# Side-chain swaps in a minibinder against a MerR family transcriptional regulator

The target was a transcriptional regulator of the MerR family.

Target sequence: MTIAEVSKKMELSTDTLRYYERIGIIPEVERSESGIRNYTDHDLVWIEFDKYMRSAGMGIESLIEYIKLYNKGDATLEARKQLLIDQRETIVNRINELKETLEKLDFKIQNYDTKMRECEKRLSKK

Starting binder: ENFKERSIKRVRRRIRSTARKIRALKANIARLEAKKRRSDSEDADLSVYKVRLRNNQRRMAHHRRHLIELLLE

This is the structural model for those sequences.
């Protein structure tokens, strides 16, 4: 599969795909005799993983380290797991901040009529 | 309590929690870096501690900016 085909399928720019290969979160992609990148199904599995982890908010440095440790085999399983646990904390923190924002909005909505009635009282002369 | 006071308390709690994690990560890094020889597993742990330290420093910076915004309202 060519880089243009992968770019369309994965909704990642060709510049992003080249960058990911350069920094080591995609394995080095084989070239045809003409020098054109030929992505295998194995490469696509890694691209899908990277896309998922990046969309979940995993930082590039953490992802590089995860892939590096994965390639070293089972001796690094616990260390790799700790990177995923750390990423889980990032997601939990963002969820909690969104809940707090929603709480503020809900309070404003709930009290909207009261605030408008107070404004009307201040405008009436007595 | 009003929402501002609750928000400030929550952010301060997150700062304290993040500070504890940073201290623990720094201690683990220092412990492993002091060793003359490390196993492959220990080298992997050290590498991960360093990445986690940088991640938690970014979280701390975020929380501190949030606290400043709340205090300036």
């Amino acid at each position: 599969m060519t880089i243009a085909e992968v770019s369309k399928k994965m909704e990642l720019s060709t510049d992003t795909l080249r960058y990911y290969e350069r920094i080591g979160i995609i394995p080095e992609v084989e070239r045809s005799e003409s020098g054109i990148r030929n992505y295998t199904d194995h490469d696509l599995v890694w691209i899908e993983f990277d896309k998922y982890m990046r969309s979940a908010g995993m930082g590039i440095e953490s992802l590089i380290e995860y892939i590096k440790l994965y390639n070293k085999g089972d001796a690094t399983l616990e260390a790799r797991k700790q990177l995923l646990i750390d990423q889980r904390e990032t997601i939990v923190n963002r969820i909690n901040e969104l809940k707090e924002t929603l709480e503020k909005l809900d309070f404003k909505i709930q009290n909207y009529d009261t605030k408008m009635r107070e404004c009307e009282k201040r405008l009436s002369k007595k | 309590e009003n929402f501002k006071e609750r928000s400030i308390k929550r952010v301060r709690r997150r700062i304290r929690s993040t500070a504890r994690k940073i201290r623990a990560l720094k201690a683990n890094i220092a412990r492993l870096e002091a060793k003359k020889r490390r196993s492959d597993s220990e080298d992997a742990d050290l590498s991960v501690y360093k990445v986690r330290l940088r991640n938690n420093q970014r979280r701390m910076a975020h929380h501190r900016r949030h606290l400043i915004e709340l205090l300036l309202e």

All structures and binding outcomes here were computed from modelled interfaces, not measured.

Candidate 1. Against the target, the A44L form was predicted to perform worse than the starting design, which remained the current lead. A44, on the binder's second helix, had rested against target T76. With leucine there, the binder could not be placed reliably, so crowding by the larger side chain was only a possible explanation.

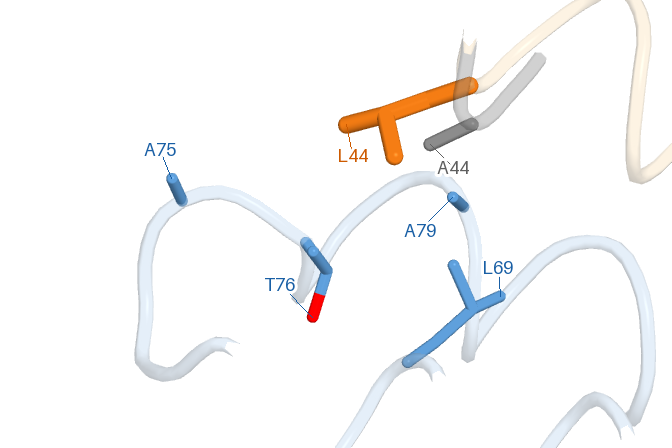
A44L beside target L69, A75, T76 and A79, with the old side chain gray, the new one orange and target residues blue. These views use one predicted model apiece and draw its polar contacts as dashes; the text follows the consensus of the predictions, so the two can differ.

Candidate 2. With K21Y in the binder, affinity was expected to fall, and the swap was dropped. K21, on the first helix, had lain against target E89 and formed a salt bridge with it. The variant gave no dependable model of the complex, but tyrosine lacks the positive charge needed to preserve that pairing.

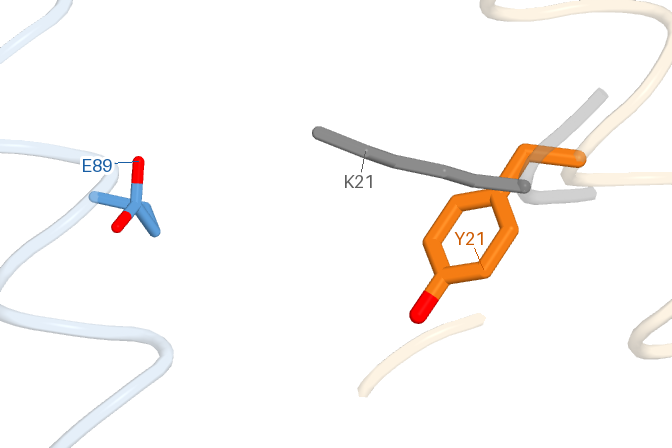
K21Y shown with target E89.

Candidate 3. R14K versus the current lead came out far weaker in predicted binding, so arginine stayed. R14, on the first helix, had formed a salt bridge with target E100, whereas the lysine form had no trustworthy bound position. Since both residues are positive, arginine's longer reach and broad, hydrogen-bonding guanidinium group may have mattered beyond charge alone.

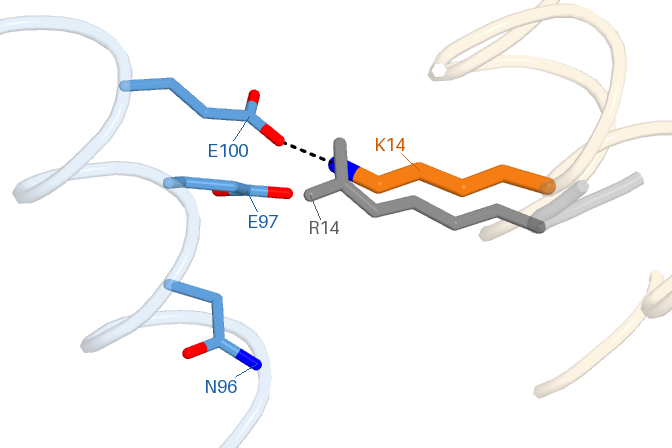
R14K near target N96, E97 and E100.

Candidate 4. Adding F3W was predicted to make binding tighter, and this design became the current lead. Near the start of the first helix, F3 had nestled against target E103, K104 and F107. Tryptophan kept K104 and F107 but not E103, and binder K21 stopped packing against target E89. The larger ring may have covered the target's aromatic ring and lysine stem well enough to outweigh those losses.

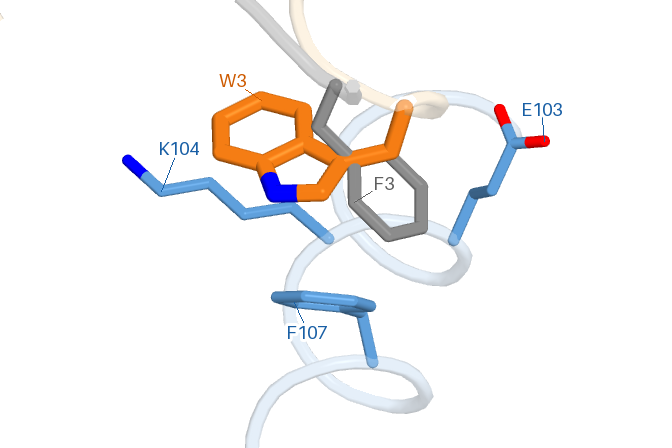
F3W alongside target E103, K104 and F107.

Candidate 5. The R6E form performed far worse than the current lead in the predictions and was set aside. R6, on the first helix, had only grazed target E103, yet the glutamate variant could not be positioned with confidence. Reversing the charge probably introduced repulsion from this acidic stretch of the target.

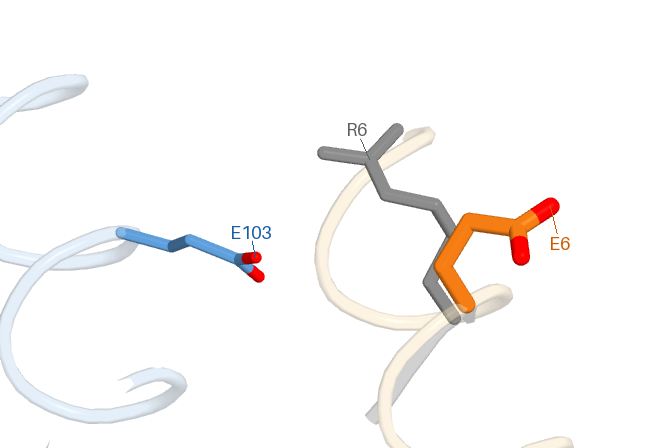
R6E shown with target E103.

Candidate 6. With A44I in the binder, affinity was expected to hold steady, and the current lead kept alanine. Isoleucine leaned on target L69 where alanine had met T76, while binder V48 lost its contact with target A79. The new hydrophobic contact may simply have offset what was given up.

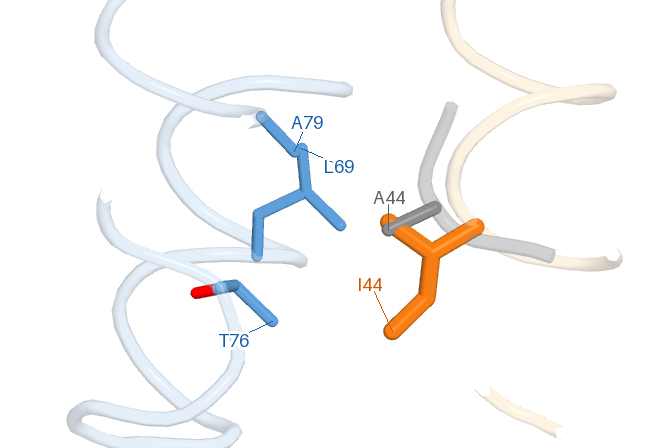
A44I near target L69, T76 and A79.

Candidate 7. Compared with the current lead, V51R was far weaker in modelled binding and was not kept. V51, on the second helix, had fitted among target E61, S62, E65 and L83. No reliable complex emerged with arginine. Although the nearby glutamates could attract a positive charge, this spot probably had room only for a compact side chain.

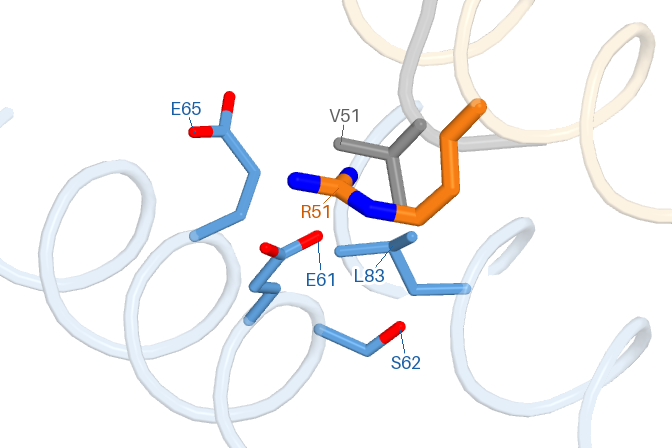
V51R among target E61, S62, E65 and L83.

Candidate 8. Adding R59Y was predicted to weaken binding, so the current lead stood. From the second helix, R59 had formed salt bridges with target D86 and E89, lain against E89, and hydrogen-bonded to T90 and the D86 backbone. Tyrosine retained only the bond to T90. Binder N55 also lost its hydrogen bond to target D86, and binder H62 its packing against target E97, suggesting that arginine supported a wider polar network.

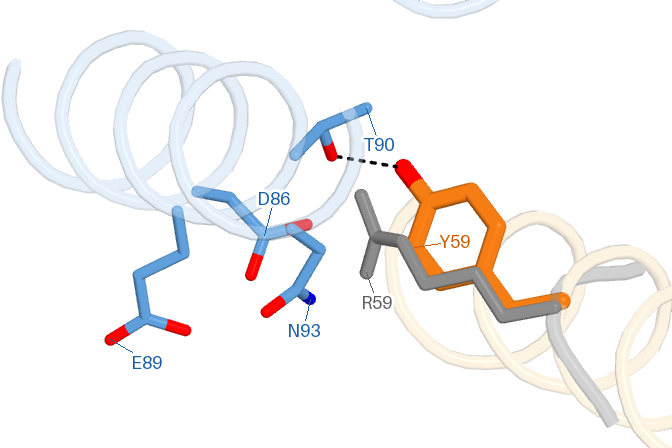
R59Y with target D86, E89, T90 and N93.

Candidate 9. Against the target, the R58A form was predicted to do worse than the current lead and was discarded. R58, on the second helix, had made a salt bridge with target E61, whereas alanine made no lasting contact. Neighbouring binder R59 also lost its bridge to target E89. Alanine suits helices, but that apparently could not make up for the missing charge pairing.

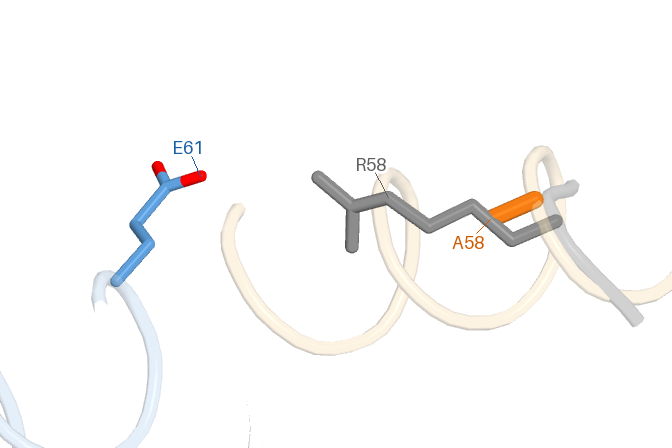
R58A shown with target E61.

Candidate 10. With R58S in the binder, affinity was expected to fall, and arginine was again retained. Serine likewise failed to engage target E61. Binder R59 lost its bridge to target E89 and its bond to the D86 backbone, and binder H62 no longer packed against target E97. Taken with the alanine result, this suggested that position 58 needed length and positive charge, which a small polar group could not supply.

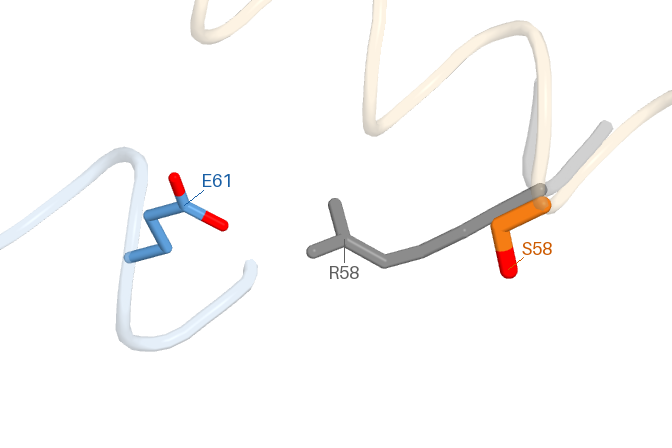
R58S shown with target E61.

Candidate 11. A44L, now tried on the current lead carrying W3, came out weaker in predicted binding and was dropped. This time the complex could be modelled, and leucine sat against target T76 just as alanine had. The contacts did not explain the decline, and size alone could not either, since the equally large isoleucine had been tolerated.

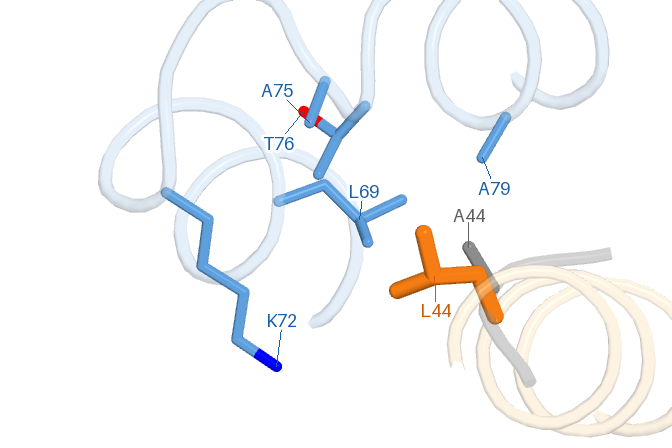
A44L near target L69, K72, A75, T76 and A79.

Candidate 12. Adding H66V was predicted to make binding weaker, so histidine stayed. Late in the second helix, H66 had merely brushed target E97 and E100, and valine had no consistent partner. Binder R10 gained a salt bridge to target E100, but target D86 lost its hydrogen bonds with binder N55 and R59 and its bridge with R59. The cost may therefore have been indirect, perhaps because valine is poorly suited to helices.

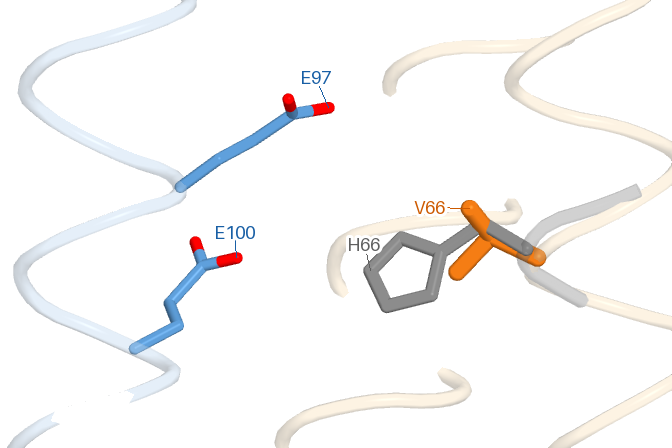
H66V beside target E97 and E100.

Candidate 13. The D45F form was predicted to outperform the current lead and took its place. D45, on the second helix, had scarcely reached target A79, whereas phenylalanine lay across E78, A79 and Q82. Binder R52 also gained a hydrogen bond to target Q82 and a salt bridge to D86. The ring probably helped by covering more surface, and removing a negative charge near target E78 may have contributed.

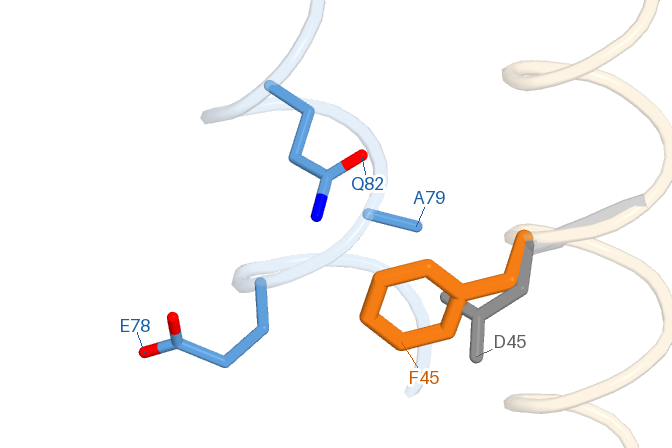
D45F alongside target E78, A79 and Q82.

Candidate 14. With R52L in the binder, affinity was expected to rise, and the swap joined F3W/D45F in the current lead. Leucine, on the second helix, still packed against target D86 but gave up arginine's salt bridge there and its hydrogen bond to Q82. Binder F45 lost contact with target Q82, while binder R59 gained packing against target E89. Burying a charge means stripping away water, so a smaller nonpolar residue may have filled this space at less cost.

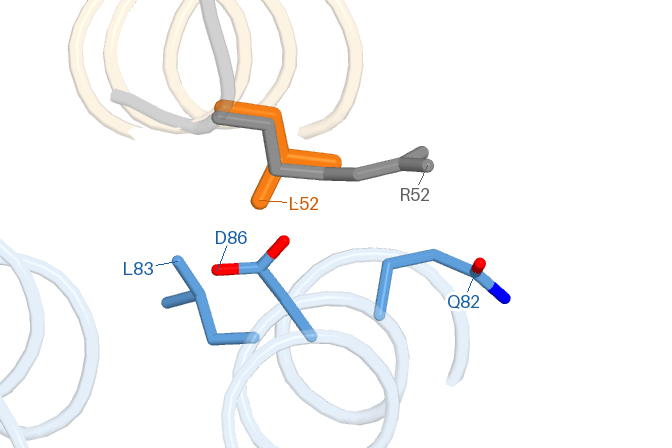
R52L near target Q82, L83 and D86.

Candidate 15. R10H and the current lead were equivalent in predicted binding, so the swap was not adopted. On the first helix, R10 had rested on target E100 and formed salt bridges with E100 and E103. Histidine only skimmed E100, but binder W3 gained contact with target E103. That packing may have compensated, or the bridges may have been worth little.

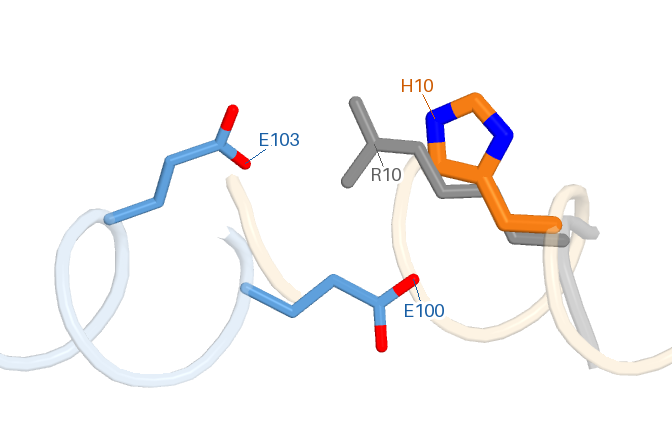
R10H beside target E100 and E103.

Candidate 16. Adding K21N was predicted to leave binding about the same, and lysine was kept. Asparagine replaced the salt bridge to target E89 with a glancing contact, and binder R59 lost its bond to the target D86 backbone. The bridge thus looked dispensable, so the earlier K21Y result probably reflected tyrosine's bulk or shape more than the lost charge.

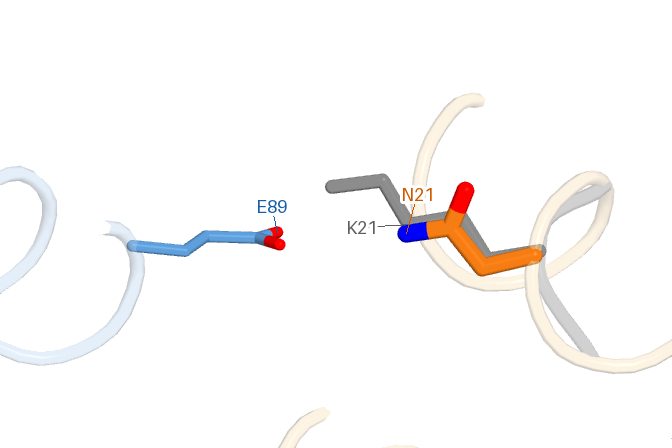
K21N shown with target E89.

Candidate 17. Against the target, the L52V form was predicted to perform on a par with the current lead, which kept leucine. Both side chains sat against target D86, consistent with a position that suited a modest nonpolar group without demanding an exact shape.

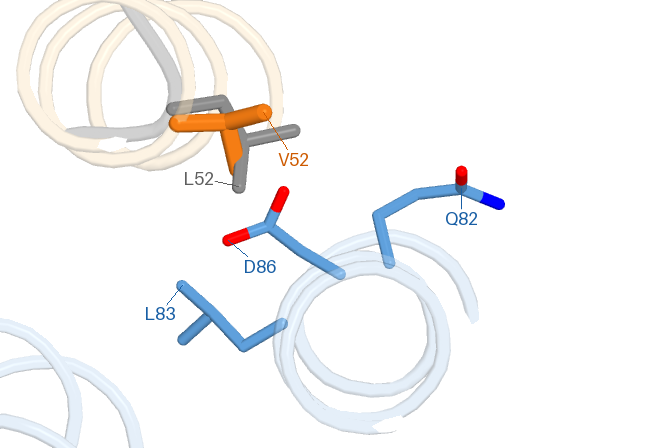
L52V near target Q82, L83 and D86.

The best design overall carried F3W/D45F/R52L. It was predicted to bind far better than the starting binder, and its interface was modelled with confidence.

Final binder: ENWKERSIKRVRRRIRSTARKIRALKANIARLEAKKRRSDSEDAFLSVYKVLLRNNQRRMAHHRRHLIELLLE

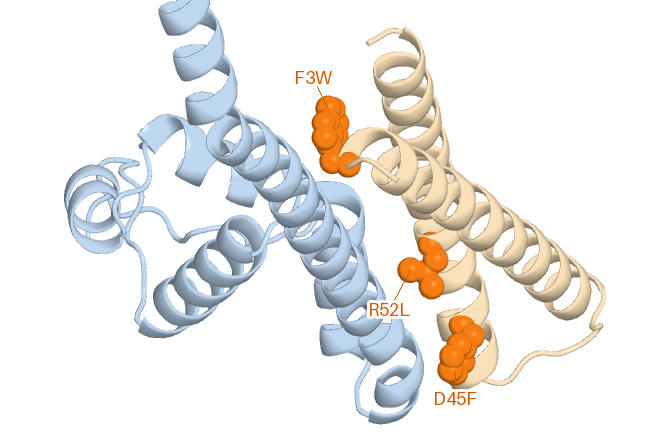
The final complex, with the target pale blue, the binder pale orange and the F3W/D45F/R52L side chains as orange spheres.

The predictions favored a binder that met this acidic, helical surface with well-placed arginines: R14 facing target E100, R58 facing E61, and R59 engaging D86, E89 and T90. They also favored aromatic residues at binder positions 3 and 45, with tryptophan against target K104 and F107 and phenylalanine against E78 and A79. Smaller side chains suited other packing sites on the binder: valine at 51, leucine or valine at 52, and alanine or isoleucine at 44. Binder S47, V48, R54, N55, H62 and E73 also contacted the target but were never varied, so their preferences remained unknown.

Salt bridges were not equally valuable in these models, since binder position 10 accepted histidine, 21 accepted asparagine, and 52 improved with leucine. The predictions argued against replacing binder R14 even with lysine, shortening R58, putting tyrosine at 21 or 59, or placing leucine at 44 or arginine at 51. Even lightly contacting positions mattered, with arginine strongly favored over glutamate at 6 and histidine favored over valine at 66.